User: How can an antibody grip a site made largely of β-strands, where exposed backbone and small nonpolar patches lie among charges of both signs? The target is an AraC-type arabinose-binding/dimerisation domain-containing protein from Bacillales, and the binder is an Fv.

Target: METKETPNVLDEKVKNSAAVLQMANAKVMNIQLRKGESIPEHHADAEVVIVVRKGRVQFTSEGETLEATPENVLHLAPMEKHQLLAAEDSDLLVFQIKA

Starting design: VH: QVQLQQSGADLVRPGASVKLSCTASGFDIAMDEIHWVKQRPEQGLEWIGRIQPGDGDTKYAPKFQDKATLTADTSSNTAYLQLSSLTSEDTAVYYCGRGQYINSWGQGTTLTVSS VL: DIVMTQSQKLMSTSVGDRVSITCKASQIVKNTVAWYQQKPGQSPKPLIYLASVRNTGVPDRFTGSGSGTDFTLTINNVQSDDLADYFCLQWFSYPYTFGAGTKLELK

The predicted pose of the binder on its target:
């Protein structure tokens, strides 16, 4: 078993995206955003599961919006385009899972 | 510290083309989106379009579809607005901005088109 | 295109007052509205996004409210430094569109 560190870097950077773990059929990313920062519209060729460790992030996909918080889990289908906007300083784990 | 530094004021003749620049510091434009906005006293703020430099995707307002070309150079962290076939209607201040709702703005570039 | 209408072009006020600047969208834009302050010779300064979330460094006396089509920027305890033009923006759909602005000046 192993651990991977995901230190908070938002006192140095306005936003950061880093790979945390790579497995045969899955990838784990850490995304950190200062309040007001965004990730532009993109998609993945994988099922995407998003867990918010801290903060509050608005996701937009095809005109629909949802607020991701530590109290919920967000799922995006393969090739579903989405963009993110942080309403607070935020820390996300992003799981990209292939079949 | 996030900054967007725009190229200096320009005076050009009708019919020419011009390329305005916007250089970013404090963030990587490949992880962001860059917007361009035109401002004239009577017309207010008009959104020209945006580019996502990481994948090159662009969107233009219909009014600017045949007037403006957005490009970027991620190695120099610089976005560009090219305006073609200049007329007096293109005289304006042009801003670049970053982020989904345009949360940081450059200082603006004054373009004057005059014969 | 979505039209953002700021019905008052000019508002006169006094230091210490409470003012409300309105912005109406021609169709539903949910909460994807931002507010900007602009002073002569300066670029716009972001105040509010997501209709009600203050940008970092914006004083608490600036508040945003509304959703759907009707949006309000409220300035409590107006200061002389708040005298400026105020614009709304929708980014619900392309093209992004701005309101024509509301100028806040002293009585």
């Amino acid at each position: 078993m192993e651990t991977k560190e995901t230190p908070n870097v938002l006192d140095e950077k306005v936003k950061n995206s880093a790979a945390v773990l790579q497995m045969a059929n899955a990838k784990v990313m850490n995304i950190q955003l200062r309040k007001g920062e965004s990730i532009p519209e993109h998609h993945a060729d994988a099922e995407v599961v998003i867990v918010v460790r801290k903060g509050r992030v608005q996701f937009t996909s095809e005109g629909e919006t949802l607020e991701a918080t530590p109290e919920n889990v967000l799922h995006l289908a393969p090739m579903e385009k989405h963009q993110l906007l942080a309403a607070e300083d935020s820390d996300l784990l992003v799981f990209q899972i292939k079949a | 510290q996030v900054q967007l530094q725009q190229s200096g004021a320009d005076l050009v003749r009708p019919g020419a083309s011009v390329k305005l620049s916007c250089t970013a510091s404090g963030f990587d434009i490949a992880m962001d989106e860059i917007h361009w906005v035109k401002q004239r006293p009577e017309q207010g703020l008009e959104w020209i379009g945006r580019i996502q430099p990481g994948d090159g995707d662009t969107k233009y307002a219909p009014k600017f579809q045949d007037k403006a070309t957005l490009t970027a150079d991620t190695s120099s962290n610089t976005a560009y607005l090219q305006l073609s076939s200049l007329t007096s209607e293109d005289t304006a201040v042009y801003y670049c901005g970053r982020g989904q709702y345009i949360n940081s703005w450059g200082q603006g570039t004054t373009l004057t088109v005059s014969s | 295109d979505i039209v953002m209408t700021q019905s008052q072009k000019l508002m006169s006020t006094s230091v210490g007052d409470r003012v409300s600047i309105t912005c109406k969208a021609s169709q539903i834009v949910k909460n994807t509205v931002a507010w900007y302050q602009q002073k002569p010779g300066q670029s716009p300064k972001p105040l509010i996004y997501l209709a009600s979330v203050r940008n970092t460094g914006v004083p608490d006396r600036f508040t945003g409210s509304g959703s759907g089509t009707d949006f309000t920027l409220t300035i409590n305890n107006v200061q002389s430094d708040d005298l400026a033009d105020y614009f709304c923006l929708q980014w619900f759909s392309y093209p992004y569109t701005f309101g024509a602005g509301t100028k806040l000046e002293l009585k």

Expert: It has to match shape and charge while paying for the water it displaces from polar groups. Every structure and outcome here is a model's prediction, with nothing measured. H: and L: mark the antibody's heavy and light chains, each numbered sequentially, and unprefixed residues are the target's. Each trial is compared with the reference, the best design so far.

User: The first trial is L:L50→F in CDR-L2, where leucine rests against Q58 and L85. What happens?

Expert: The variant is far less likely to bind, by the model. It cannot be placed reliably on the target, perhaps because the ring is too bulky for the leucine's space.

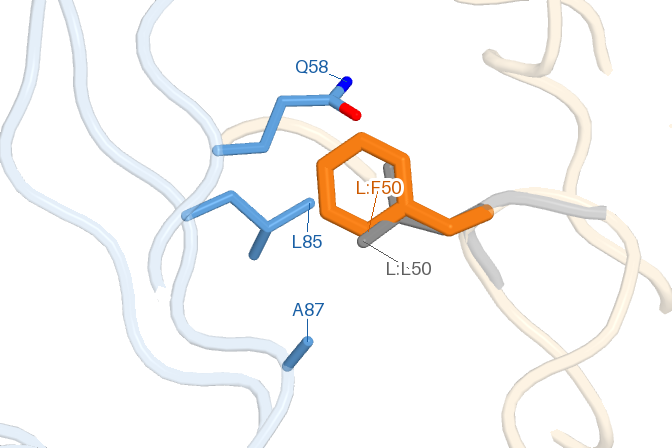
L:L50→F near Q58, L85 and A87, overlaid on the reference pose, with the old side chain gray, the new one orange and target residues blue. In every panel, a dashed line is a polar contact in that particular model; the discussion ignores those that don't recur across predictions.

User: What about H:G26→L? This CDR-H1 glycine only grazes V14.

Expert: It is predicted to impair binding severely. The leucine finds no lasting contact, H:Q100 loses its hydrogen bond to the L84 backbone, and L:L50 leaves Q58. Glycine may permit a loop shape that leucine strains.

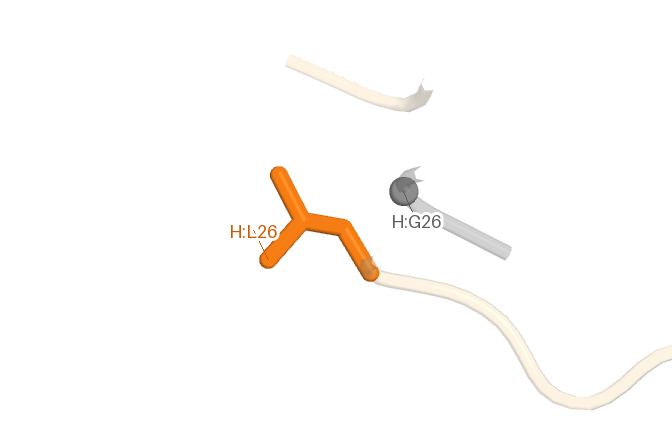
H:G26→L, with no target residue near enough to draw.

User: Next come H:D32→Y, H:G99→E and L:Y49→V together. The CDR-H1 aspartate forms a salt bridge with K15 near E37, and the CDR-H3 glycine brushes S38. The framework tyrosine covers G36, L85 and A87 and hydrogen-bonds to the G36 and A86 backbone.

Expert: By the model, this combination is much less likely to bind. No dependable arrangement of the complex emerges. A lost salt bridge, crowding near S38 or reduced nonpolar cover could each contribute, but the trial cannot separate them.

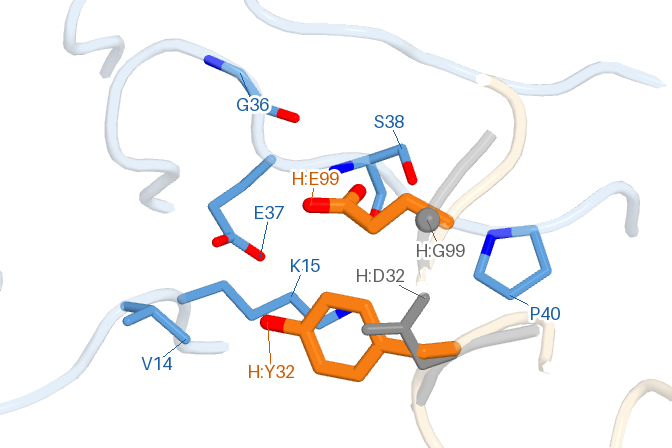
H:D32→Y and H:G99→E near K15, E37 and S38, overlaid on the reference pose.

User: How does L:L50→H fare, again replacing the leucine against Q58 and L85?

Expert: The prediction is a large impairment of binding, and the docking is again uncertain. Histidine and phenylalanine differ in polarity but share a flat ring, which suggests a problem of shape.

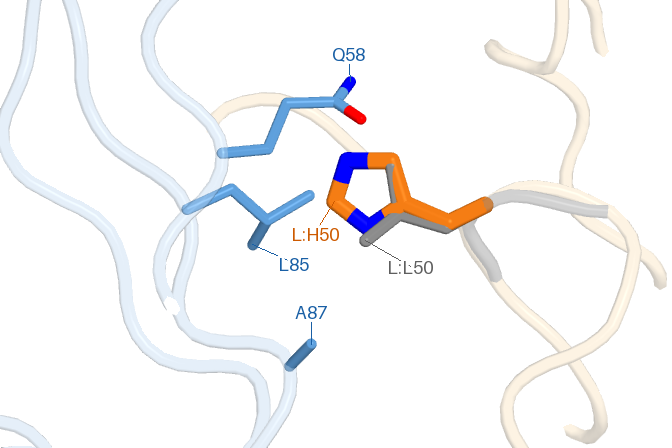
L:L50→H near Q58, L85 and A87, overlaid on the reference pose.

User: In CDR-H3, a tyrosine lies against G36 and L85. What does H:Y101→L do?

Expert: It makes the design far less likely to bind, by the model. Leucine keeps only L85. H:E33 and H:Q100 gain hydrogen bonds to Q83 and L:Y49 reaches K35, but H:Q100 loses its bond to L84, and L:K30 lets go of G63 and E64. The branched side chain may shift how the whole Fv sits.

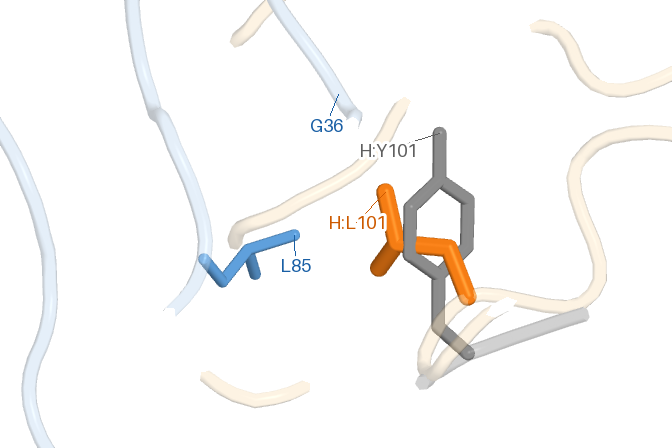
H:Y101→L beside G36 and L85.

User: Now take H:G54→E, H:Y101→A and L:V53→E. The CDR-H2 glycine has no stable contact, the tyrosine meets G36 and L85, and the CDR-L2 valine skims K35 and A87.

Expert: Together they are predicted to improve binding, and this design becomes the reference. L:E53 forms salt bridges with K35 and R56 and leans on A87. H:A101 just reaches L85, while H:E54 has no steady partner. L:Y49 adds contact with K35 and a hydrogen bond to the A87 backbone, though H:Q100 loses its bond to L84. Charge pairing is a plausible cause, but no substitution can take the credit alone.

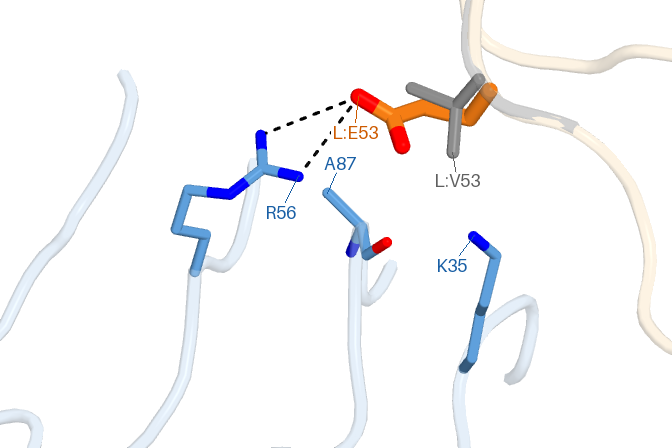
L:V53→E with K35, R56 and A87.

User: What if H:D32→N replaces the aspartate that pairs with K15 and sits near E37?

Expert: Predicted binding is sharply impaired. Asparagine offers K15 only a neutral hydrogen bond. Since size hardly changes, the salt bridge apparently outweighs any repulsion from E37.

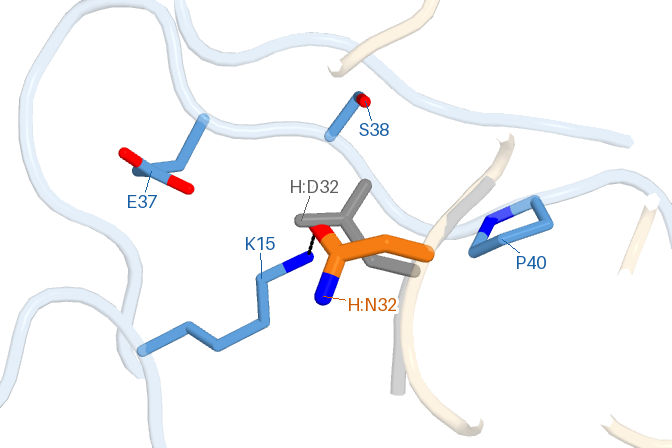
H:D32→N near K15, E37, S38 and P40.

User: And L:Y49→F? The tyrosine now covers K35, G36, L85 and A87, and hydrogen-bonds to the backbone of G36, A86 and A87.

Expert: This variant is more likely to bind, by the model, and is carried forward as the reference. Phenylalanine covers the same residues without the hydrogen bonds. The ring seems to be what counts, and the hydroxyl may not repay the cost of shedding water.

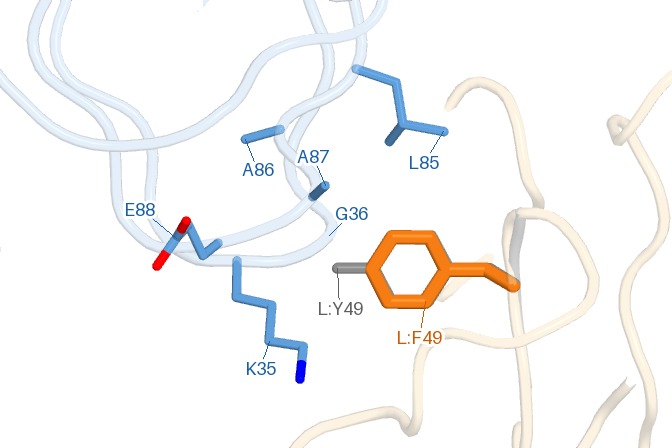
L:Y49→F beside K35, G36, L85, A86 and A87.

User: A CDR-L3 tryptophan also touches L85. What follows from L:W91→Y?

Expert: The substitution is predicted to improve binding, so it joins the reference. Tyrosine keeps the L85 contact, and H:Q100 regains both L85 and its bond to the L84 backbone. H:M31 slips from N16, and H:D32 sits less snugly against K15. The smaller ring may let CDR-H3 settle against the strand.

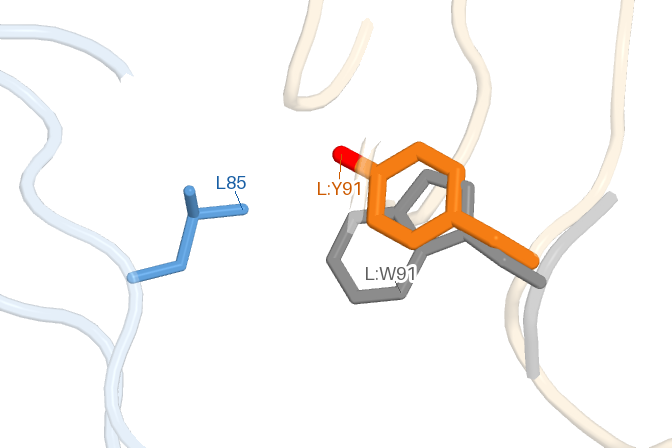
L:W91→Y beside L85.

User: Consider H:D32→E, H:Q100→F and L:L50→I together. The aspartate pairs with K15. The CDR-H3 glutamine touches Q83 and L85 and hydrogen-bonds to S38 and L84. The leucine meets Q58, L85 and A87.

Expert: The model finds this design much less likely to bind. H:E32 keeps the salt bridge, L:I50 keeps the leucine's partners, and L:F92 gains G63. H:F100 retains its backbone bond to S38 and adds T60, but loses the L84 bond. That loss may matter, although the reference has lacked it before, and the cause remains unresolved.

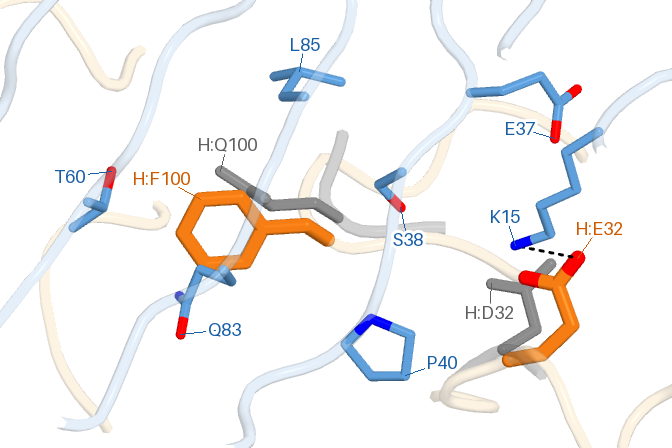
H:Q100→F and H:D32→E near K15, E37, S38, T60, Q83 and L85.

User: What about L:Y91→K, at the tyrosine resting on L85?

Expert: A large impairment of binding is predicted. Lysine makes no consistent target contact. Both aromatic residues reach L85 from here, and a flexible, charged chain is probably a poor partner for that nonpolar surface.

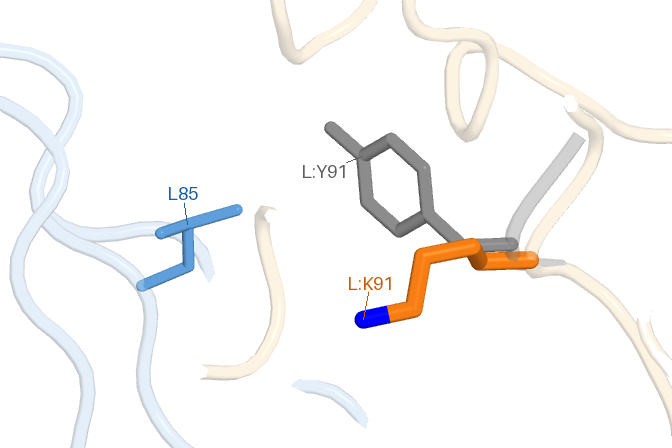
L:Y91→K near L85.

User: An arginine in CDR-L2 hydrogen-bonds to K35 through its own backbone. How does L:R54→S do?

Expert: It is about as likely to bind as the reference, by the model, and is not kept. The bond survives, as it needs no particular side chain. Elsewhere, H:M31 regains N16 and H:D32 nestles against K15.

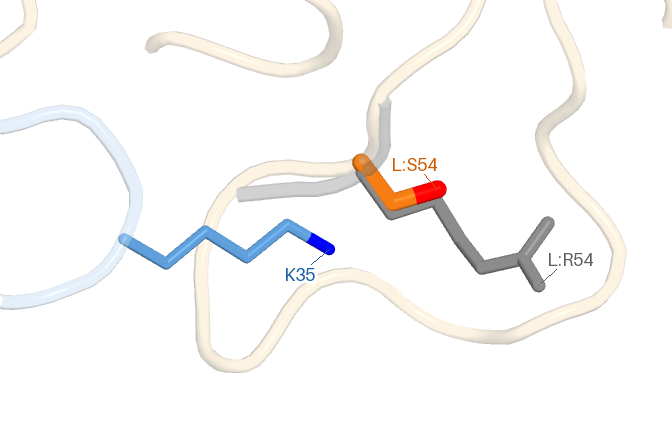
L:R54→S beside K35.

User: And L:R54→D, reversing the charge at that same backbone contact with K35?

Expert: Predicted binding is essentially unchanged, and the reference stands. The backbone bond persists and no salt bridge forms, suggesting that this side chain contributes little.

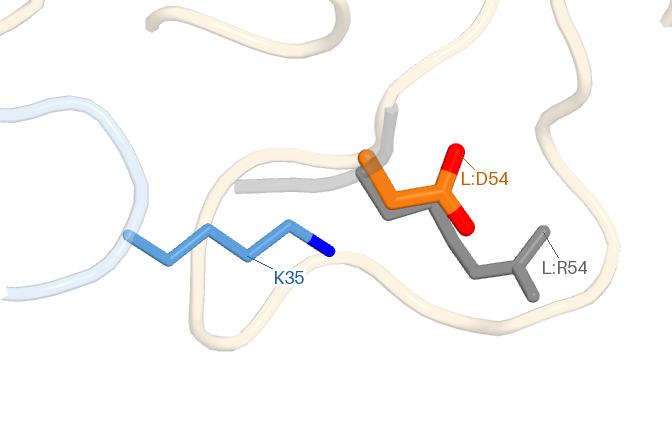
L:R54→D beside K35.

User: What does H:A101→S do, where alanine only brushes L85?

Expert: It neither improves nor impairs predicted binding appreciably, so alanine stays. Serine lightly touches G36 and L85, and the H:M31 contact with N16 and the closer fit of H:D32 against K15 return. Either small residue seems to fit.

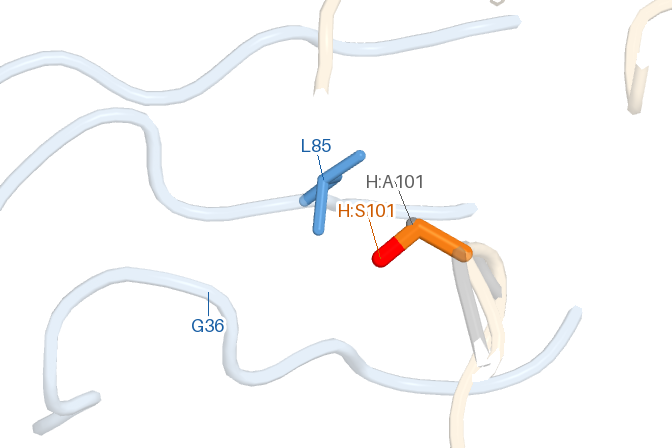
H:A101→S near G36 and L85.

User: A CDR-H2 glutamine lies on P40 and hydrogen-bonds to the E41 backbone. What about H:Q52→R?

Expert: The model rates it about equally likely to bind, leaving the reference in place. Arginine keeps P40 but loses the bond and forms no salt bridge with E41. The same CDR-H1 contacts with N16 and K15 reappear. The lost bond seems dispensable or is offset.

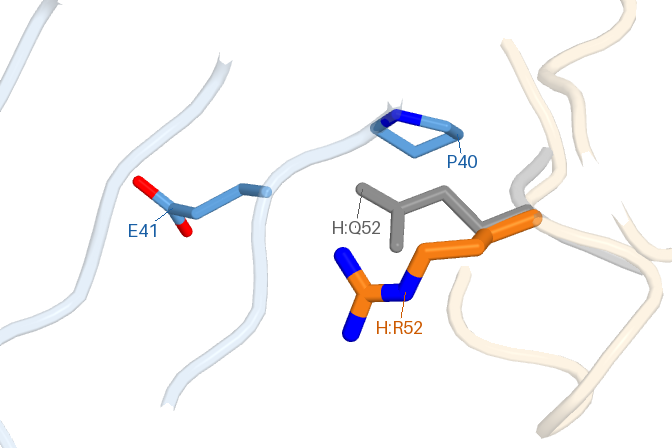
H:Q52→R beside P40 and E41.

User: How about L:E53→R? In the current reference, the glutamate pairs with R56 and touches A87.

Expert: This substitution is predicted to impair binding heavily, and the complex has no trustworthy pose. A positive charge facing R56 and nearby K35 probably turns attraction into repulsion, and the added bulk may hurt too.

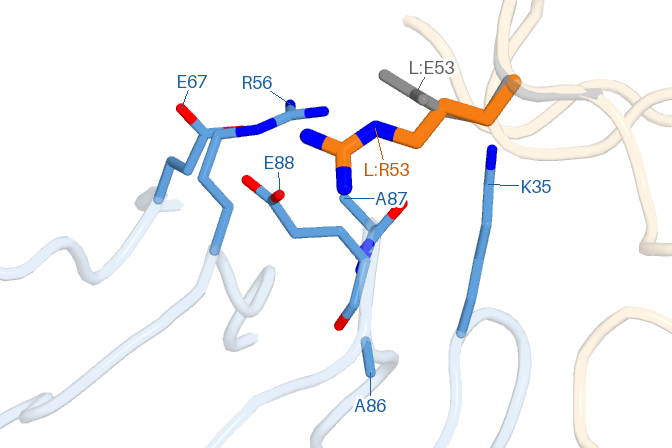
L:E53→R near K35, R56 and A87, overlaid on the reference pose.

User: What happens with H:M31→Y? This CDR-H1 methionine lies along K15 and hydrogen-bonds to it through its own backbone.

Expert: The variant is less likely to bind, by the model. The backbone bond remains, but the side-chain contact goes. A rigid ring may be unable to follow the lysine as methionine does.

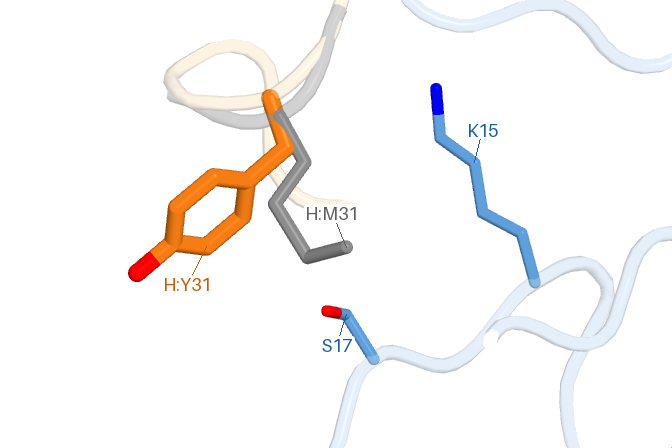
H:M31→Y near K15 and S17.

User: Which design comes out best overall?

Expert: The one carrying H:G54→E, H:Y101→A, L:V53→E, L:Y49→F and L:W91→Y. By the model, it is far more likely to bind than the starting design, and its interface is predicted with confidence.

Final design: VH: QVQLQQSGADLVRPGASVKLSCTASGFDIAMDEIHWVKQRPEQGLEWIGRIQPEDGDTKYAPKFQDKATLTADTSSNTAYLQLSSLTSEDTAVYYCGRGQAINSWGQGTTLTVSS VL: DIVMTQSQKLMSTSVGDRVSITCKASQIVKNTVAWYQQKPGQSPKPLIFLASERNTGVPDRFTGSGSGTDFTLTINNVQSDDLADYFCLQYFSYPYTFGAGTKLELK

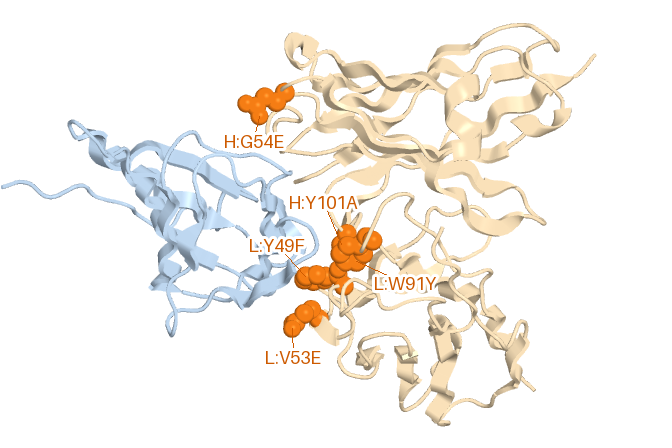
The whole final complex, with the target pale blue, the binder pale orange and side chains that differ from the start as orange spheres.

User: So what does this target want from a binder?

Expert: The predictions favor a closely fitted nonpolar cover around L85. That means phenylalanine over tyrosine at L:49, leucine at L:50, and tyrosine over tryptophan at L:91. Alanine or serine suits H:101.

Around that center, they favor acids facing the target's basic residues, with H:D32 at K15 and L:E53 at R56, though the glutamate's gain is only seen alongside other substitutions. H:M31 against K15 and glycine at H:26 are worth keeping. H:Q100 bonding to S38 and L84, and H:R98 pairing with E37, also support the modelled interface, but neither is tested alone. L:54 and H:52 appear more tolerant.

The predictions disfavor rings at L:50, tyrosine at H:31, leucine at H:26 or H:101, neutralizing H:D32, and positive charge at L:53 or L:91.